# Side-chain replacements in a minibinder against glutaredoxin-2

The target was glutaredoxin-2 from Gammaproteobacteria, a glutathione-dependent redox protein. The modelled site was mostly helical and combined aromatic and aliphatic side chains with several lysines and a few loop residues.

Target sequence: MKLFIYDHCPFCVKARMIFGLKDLPVRLVTLLSDDEITPTSMIGKKMAPILQKDDGSYLPESMDIVHYVDNLDGKPLLTGKTNPAIAAWLQHTATYVNKLLLPRFANADFEEFATDNARRYFSDKKQAASGDFAVLLADSADLIAQLEEDLATLSPLIQSSEAVNGTLSEDDIHLFPLLRSLSIVAGVALPDNVEAYRNHMAQRVDIPLLFDMEQ

Starting minibinder, 90 residues: SQLSLAEIASRLKHLLEQLENPDSGWDAFFALQQAIEVIRRYKASGREGDSEDSRRIAELIREIGEVAERLKTDPDEEDALAALVAISAA

Computed backbone of the complex, before any changes:
């Protein structure tokens, strides 16, 4: 199977995670950020992730891919109950966290930004919707302070480093991609058990953290 | 700092375009959250009215709400979708 991705994209990380959790081989294919032709030819729109199944058909949508792969062998791993507090925590952080992430993603050496045109495509589109990256970066210290307060509220919600709710659940699929993305932000102190969870999950799913591109 | 009415209209126009043509589910979810923030701050600012810019903003908010109603489904996004639809209907 092939998985078409952007390496920075947290929703692409959701789709990558399930292959690691199931110990299934997958070929990762990184699309350029400005490639409208390739994804449109596959699914009729410019969107990632896209799974190419073994029969050659395409499956879009990160959680549809997760459910498809988890059920391939009839032995799903994502059997734990979800905790509404995790969803609420993620929704709260989503109001500001991308102000830290988008300028740093745009400036980092991700494969989807390998050409100047691809990087400019991403940067122009995100700044048009979110504001000037230089202005967002100037707010980093205040946003990091808020993030550290919010991470302290996440700490008591983590029941084990192997699974946020003790048994693997969809909450792990939603939580880890954000925590992985935060590794690109310099100066963010995680509570010890949150850091242990992130490190364990990254190793478990074989997805590298972003410290080598930290800003 | 407070956005001008023209800047609000421009921001909402680009957010509408991202909701209609997202690069990923993450881009759609991000655009929902940003639209909620911009619309809430605009309504809290007390600058609603009958000016050309205010009418353009009102139309963009309506269009965003219509797109949001069609973006049903991901359970983790339902509360954000509901909030955006409610704000847009007001």
């Amino acid at each position: 199977m092939k998985l078409f991705i952007y390496d920075h994209c947290p929703f692409c990380v959701k789709a990558r995670m399930i292959f690691g959790l199931k110990d299934l081989p997958v070929r990762l294919v990184t699309l350029l950020s400005d490639d409208e032709i390739t994804p449109t030819s596959m699914i009729g729109k410019k969107m990632a992730p896209i799974l190419q199944k073994d029969d050659g058909s395409y499956l879009p949508e990160s959680m549809d891919i997760v459910h498809y792969v988890d059920n391939l062998d009839g032995k799903p791993l994502l059997t734990g109950k979800t905790n509404p507090a995790i969803a609420a925590w993620l929704q709260h952080t989503a109001t500001y966290v991308n102000k830290l992430l988008l300028p740093r993603f745009a400036n980092a050496d991700f494969e989807e930004f390998a050409t100047d045109n691809a990087r400019r495509y991403f940067s122009d589109k995100k700044q048009a919707a979110s504001g000037d990256f230089a202005v967002l970066l100037a707010d980093s210290a205040d946003l990091i302070a808020q993030l550290e307060e919010d991470l302290a509220t996440l700490s008591p919600l983590i029941q084990s480093s192997e699974a946020v709710n003790g048994t693997l659940s969809e909450d792990d699929i939603h939580l880890f991609p954000l925590l992985r993305s935060l590794s690109i932000v310099a100066g963010v102190a995680l509570p010890d058990n949150v850091e242990a969870y992130r490190n364990h999950m990254a190793q478990r799913v074989d997805i590298p953290l972003l410290f080598d591109m930290e800003q | 700092s407070q956005l001008s009415l023209a800047e609000i209209a421009s921001r909402l126009k680009h957010l509408l375009e991202q909701l209609e043509n997202p690069d990923s589910g993450w881009d759609a979810f991000f655009a929902l959250q940003q639209a909620i923030e911009v619309i809430r701050r605009y309504k809290a600012s007390g600058r609603e009215g009958d000016s050309e810019d205010s009418r353009r903003i009102a139309e963009l908010i309506r269009e965003i709400g219509e797109v949001a109603e069609r973006l049903k489904t991901d359970p983790d996004e339902e509360d954000a979708l509901a909030a955006l639809v409610a704000i847009s209907a007001a």

All structures and effects on binding described here came from computation, and none was measured experimentally. Each trial introduced replacements into the baseline, the best binder up to that point, and was compared with it.

## Trial 1: S24W

Binder Ser24, in the loop before helix 2, lightly touched target Cys9, Met47 and Ala48. S24W was predicted to make the design bind much worse. No reliable binding pose emerged, and the replacement was discarded. The bulky indole probably lacked room so close to the target.

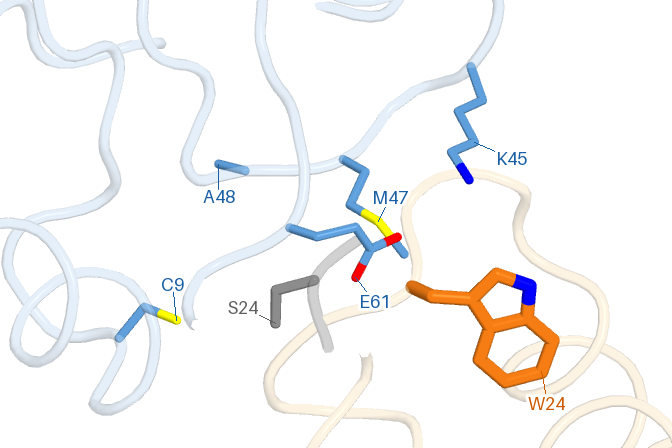
S24W overlaid on the baseline pose near target Cys9, Met47 and Ala48, with the old side chain gray, the new one orange and target residues blue. Each close-up shows one of several predicted models, with close polar atoms joined by dashes; the text goes by what most predictions agree on, which may be fewer bonds.

## Trial 2: R11H+D23V

Binder Arg11, in helix 1, rested against target Ala129 and Ser130. The binder's loop residue Asp23 formed salt bridges with target Lys46 and Lys125 and a backbone-to-backbone hydrogen bond with Ala48. Introducing R11H+D23V greatly decreased predicted affinity. The variant could not be placed with confidence and was dropped. Losing the carboxylate between the lysines was a plausible cause, although neither replacement was tested alone.

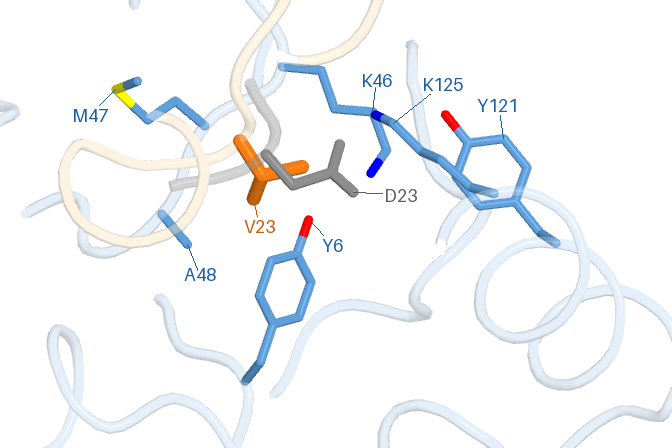
D23V overlaid on the baseline pose near target Lys46, Ala48, Tyr121 and Lys125.

## Trial 3: D76E+E77D

Binder Asp76, in the loop before helix 4, made a backbone hydrogen bond with target Gln91 and both touched and hydrogen-bonded to His174. Binder Glu77, in helix 4, grazed target Phe11. The computed binding outlook for D76E+E77D was neutral, and the baseline stood.

Glu76 contacted target Phe11 and His174 and formed a salt bridge with Lys14, while Asp77 still grazed Phe11. Elsewhere, binder Leu15 and Glu37 lost their contacts with target Ala129 and Lys99, and binder Asp74 approached the like charge of target Glu61. Gains and losses may have cancelled.

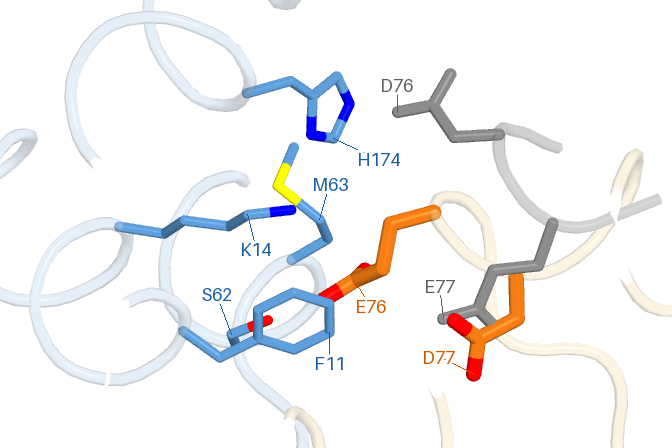
D76E+E77D with target Phe11, Lys14 and His174.

## Trial 4: D23N+S24Q

In the binder loop, Asp23 bridged target Lys46 and Lys125, and Ser24 brushed target Cys9, Met47 and Ala48. Predicted binding after D23N+S24Q was sharply reduced. The pair yielded no dependable pose and was rejected. Neutralizing position 23, enlarging position 24, or both could have been responsible.

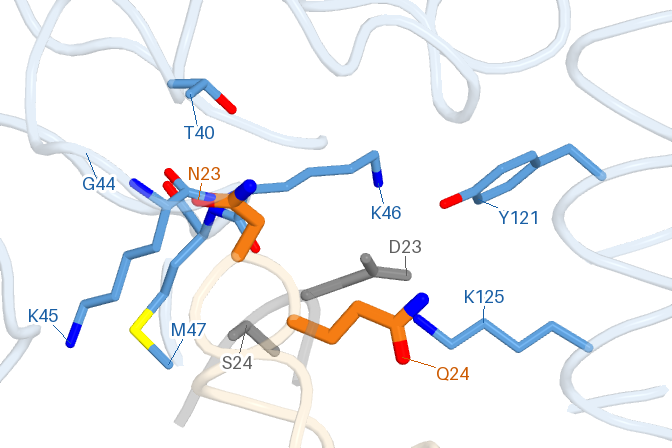
D23N+S24Q overlaid on the baseline pose near target Lys46, Met47 and Lys125.

## Trial 5: L15I+Q18D

In binder helix 1, Leu15 lay against target Ala129, and Gln18 made marginal contact with target Lys125, Lys126 and Ala129. The L15I+Q18D variant gained predicted affinity and became the baseline.

Ile15 kept the Ala129 contact, and Asp18 settled against Lys125. Binder Gln34 also reached target Ser130, although binder Arg41 came near the like charge of target Lys99. An added carboxylate may have suited this lysine-rich stretch, but the two replacements' contributions could not be separated.

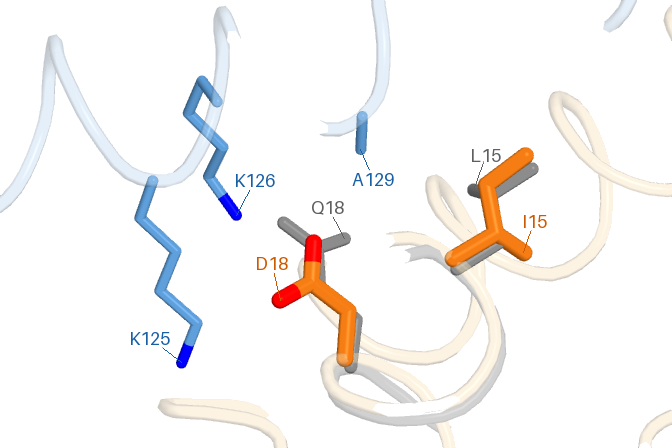
L15I+Q18D with target Lys125, Lys126 and Ala129.

## Trial 6: N21H

The binder's loop residue Asn21 made a backbone hydrogen bond with target Lys125. With N21H, the design was predicted to bind about as well, and the baseline was retained. His21 made the same bond, consistent with an interaction that depended little on the side chain.

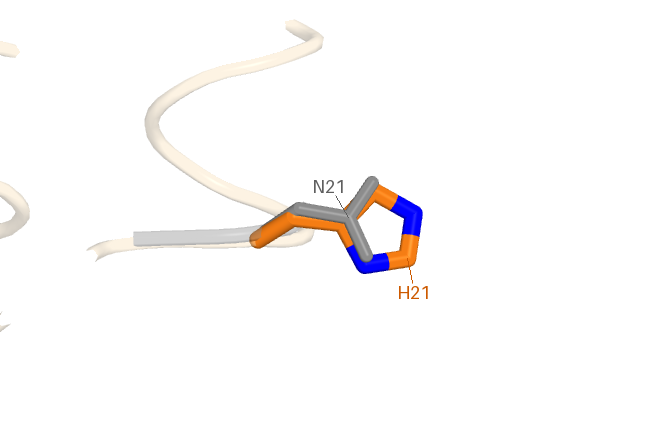
N21H, with no target residue close enough to be drawn.

## Trial 7: D27T

Binder Asp27, in helix 2, formed salt bridges with target Lys125 and Lys126. Introducing D27T left predicted affinity essentially unchanged, and it was not kept. Thr27 hydrogen-bonded to Lys126, while binder Asp18, Asn21 and Asp23 lost interactions with Lys125. The new bond may have compensated in part, but the contacts did not fully explain the tolerance.

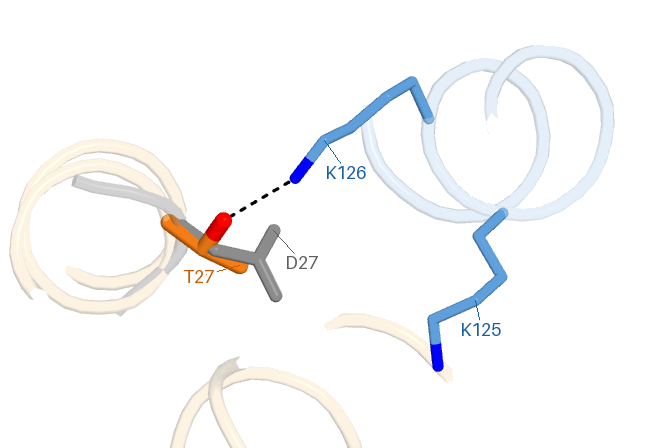
D27T with target Lys125 and Lys126.

## Trial 8: Q33F

Binder Gln33, in helix 2, sat against target Ala94. The modelled binding outlook for Q33F was neutral, so glutamine stayed. Phe33 spread across target Gln91, Ala94 and Thr95, but binder Asp74, Glu77 and Asp79 lost contacts with target Lys14, Phe11 and Gln91, respectively. Those losses possibly offset the broader packing.

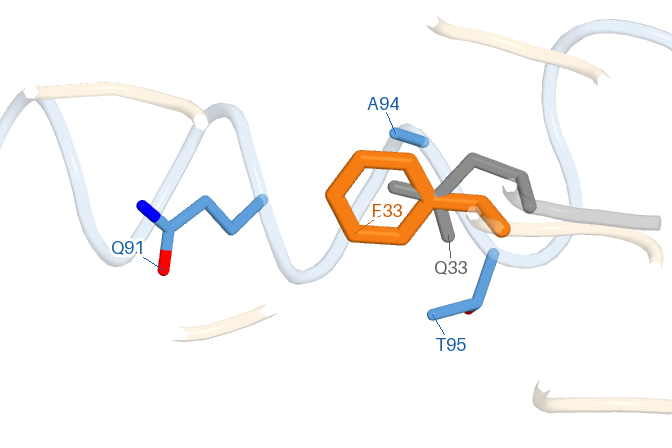
Q33F with target Gln91, Ala94 and Thr95.

## Trial 9: P22W+D76R

In separate binder loops, Pro22 skimmed target Lys46, Met47 and Lys125, and Asp76 contacted target His174. Computed binding after P22W+D76R was greatly reduced. No trustworthy complex was obtained, and both replacements were discarded. Tryptophan might have distorted the loop carrying binder Asp23, or arginine might have been repelled by target Lys14.

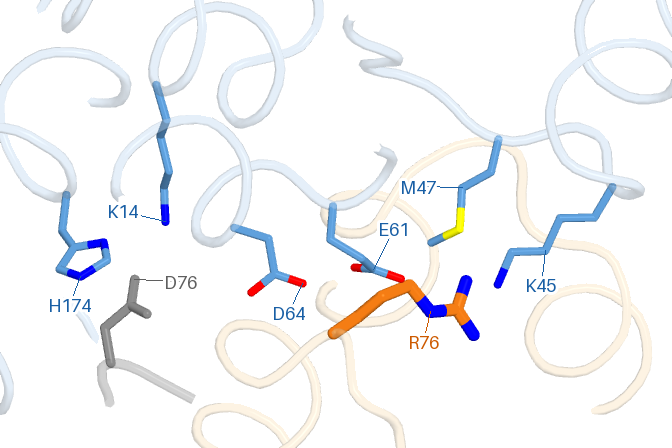
D76R overlaid on the baseline pose near target Lys14, Glu61, Asp64 and His174.

## Trial 10: E37K+E77Q

Binder Glu37, in helix 2, formed a salt bridge with target Lys99, and binder Glu77, in helix 4, lay against target Phe11. The E37K+E77Q variant lost much of its predicted affinity and was dropped. Its pose was uncertain. Charge reversal opposite Lys99 was a reasonable explanation, although a contribution from E77Q could not be excluded.

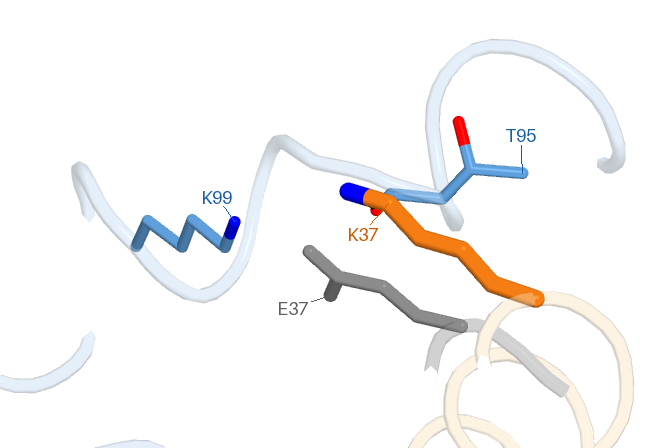
E37K with target Thr95 and Lys99.

## Trial 11: P75Q+D76P

The binder's loop residues Pro75 and Asp76 both met target His174, Pro75 only faintly. P75Q+D76P was predicted to make little difference to binding and was not carried forward. Gln75 remained marginal, whereas Pro76 contacted target Ala87, Leu90 and His174. Nonpolar packing could apparently substitute for an acidic side chain here.

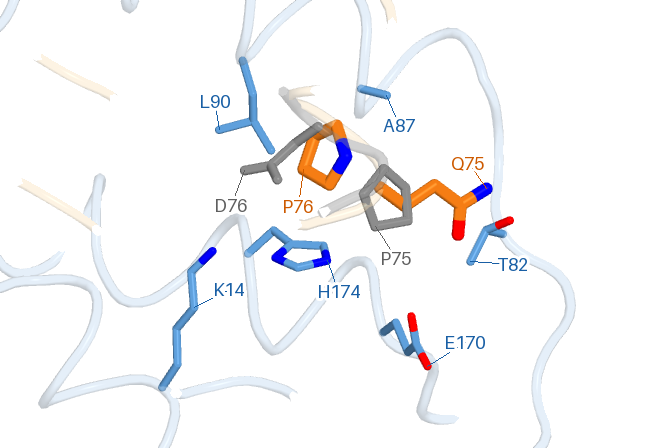
P75Q+D76P with target Ala87, Leu90 and His174.

## Trial 12: F30V

Binder Phe30, in helix 2, contacted target Asn98, Leu102 and Ser130. Introducing F30V greatly increased predicted affinity, and this variant became the baseline.

Val30 touched only Asn98. Binder Asp23 gained contact with target Tyr121, and binder Trp26 lost contact with Asn98. The smaller side chain may have relieved crowding and let the binder seat better, though the contacts alone did not account for so large a gain.

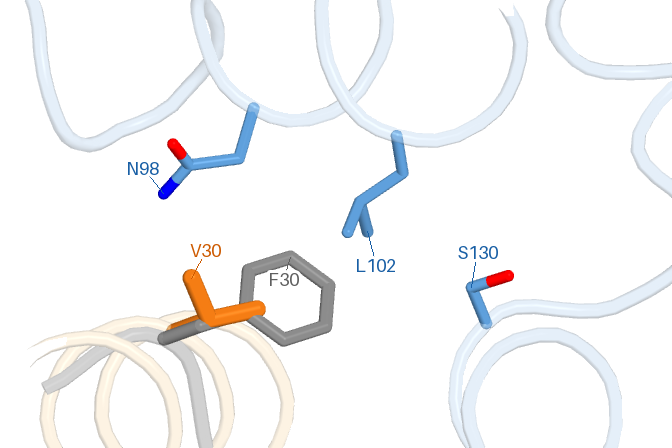
F30V with target Asn98, Leu102 and Ser130.

## Trial 13: Q34D

Binder Gln34, in helix 2, rested on target Ala129 and Ser130. Predicted binding after Q34D was about the same, and the baseline stood. Asp34 touched and hydrogen-bonded to Ser130, while binder Arg11 lost its bond to that residue's backbone. Among other shifts, binder Asp27 gained a salt bridge with target Lys125, and binder Asp76 lost its backbone bond with target Gln91. These exchanges seemed to balance.

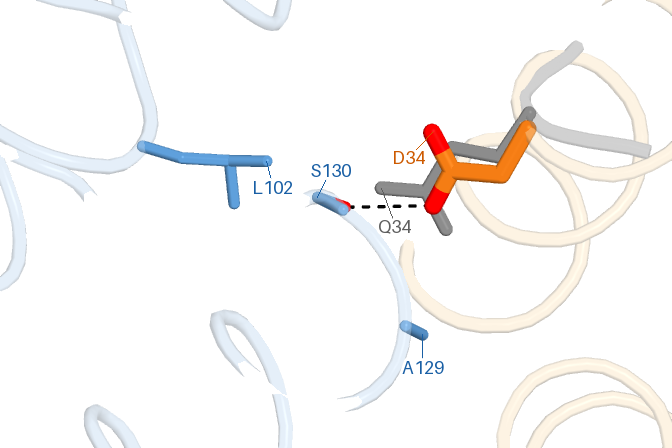
Q34D with target Leu102, Ala129 and Ser130.

## Trial 14: H14F+W26M

Binder His14, in helix 1, contacted target Ala128 and Ala129. Binder Trp26, in helix 2, nestled among target Pro10, Phe11, Leu102 and Phe105. The H14F+W26M variant suffered a large loss of predicted affinity. It had no reliable pose and was rejected. Flexible methionine probably could not cover the hydrophobic patch as the broad indole had, although W26M was not examined alone.

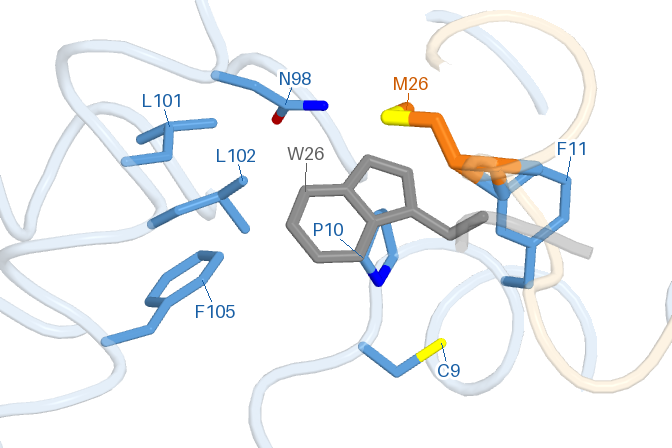
W26M with target Pro10, Phe11, Leu102 and Phe105.

## Trial 15: S24V

The binder's loop residue Ser24 still made only slight contact with target Cys9, Met47 and Ala48. S24V was predicted to make binding much worse, so serine stayed. Val24 pressed against target Tyr6, Cys9 and Ala48. Together with the tryptophan and glutamine variants, this suggested that the position had little room for anything larger than serine, even when extra contacts formed.

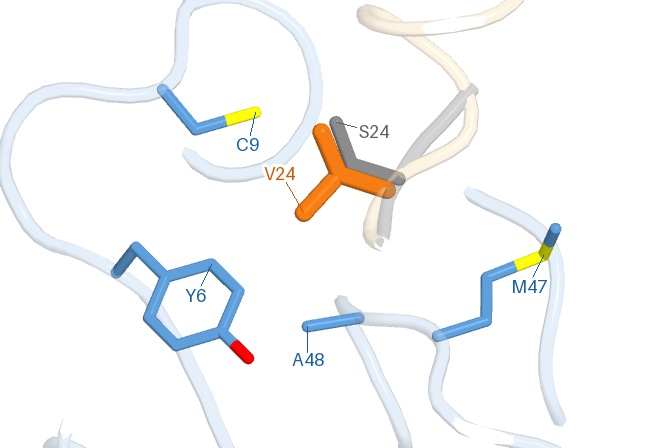
S24V with target Tyr6, Cys9, Met47 and Ala48.

## Trial 16: H14Y

Binder His14, in helix 1, lay over target Ala128 and Ala129. Introducing H14Y left computed affinity roughly unchanged, and histidine was retained. Tyr14 covered the same alanines, which seemed to accept either ring. This tolerance pointed indirectly to W26M as the more damaging replacement in trial 14.

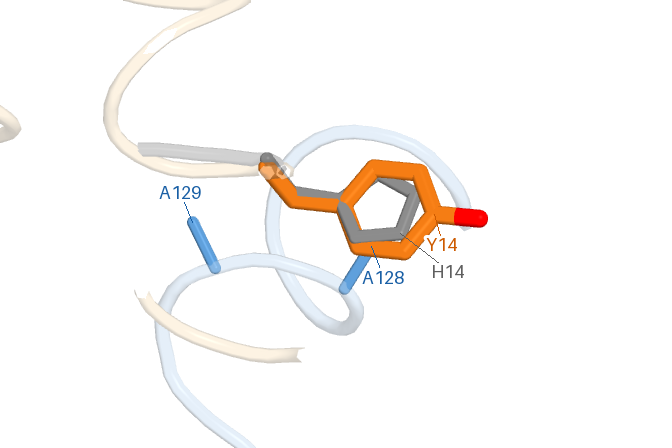
H14Y with target Ala128 and Ala129.

## Trial 17: D79I

Binder Asp79, in helix 4, contacted target Gln91. The predicted binding outlook for D79I was positive, and the replacement was kept.

Ile79 lay against target Phe11 instead. Binder Asp76 gained contacts with target Phe11 and Met63 and a salt bridge with Lys14. Binder Pro75 and Asp76 gave up backbone bonds with Gln91, and binder Asp74 left target His174. Pairing an aliphatic side chain with an aromatic ring probably helped, as may the rearranged loop contacts.

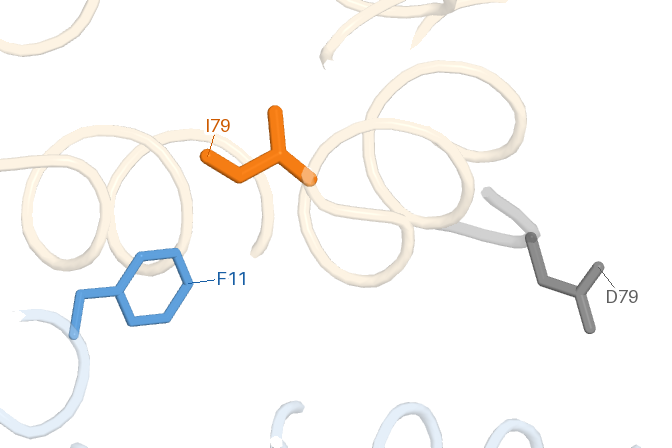
D79I with target Phe11, the previous binder overlaid on the new pose.

## Final design and target preferences

The best design carried L15I+Q18D+F30V+D79I. It was predicted to bind far better than the starting design, and its interface was modelled with confidence.

Final sequence: SQLSLAEIASRLKHILEDLENPDSGWDAFVALQQAIEVIRRYKASGREGDSEDSRRIAELIREIGEVAERLKTDPDEEIALAALVAISAA

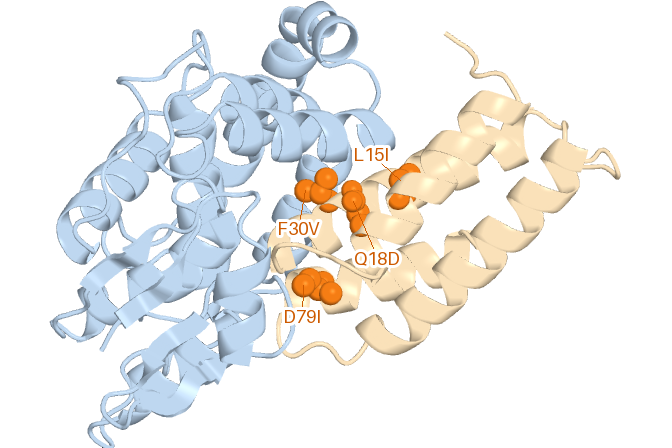
The whole final complex, with the target pale blue, the binder pale orange and side chains that differ from the start as orange spheres.

The predictions favored a hydrophobic center built on a large aromatic residue, binder Trp26, against target Pro10, Phe11, Leu102 and Phe105. Binder Phe29, which was never varied, also met Phe11. Valine was strongly preferred to phenylalanine at binder position 30, and isoleucine was preferred to aspartate at 79.

Around this center, the favored design placed acidic side chains opposite target lysines: Asp23 with Lys46 and Lys125, Asp18 with Lys125, Glu37 with Lys99, and Asp76 and Glu78 with Lys14. Support for these pairings came from modelled contacts and combined replacements, so none was individually established. Binder positions 14, 21, 27, 33, 34 and 75 to 77 each accepted at least one alternative without clear benefit.

The predictions argued most directly against enlarging binder Ser24. Less certainly, they disfavored removing the charge of Asp23 or the ring of Trp26, adding bulk at position 22, or placing positive charge at 37 or 76. At both positions 24 and 30, they favored the smaller side chain even though it touched less of the target.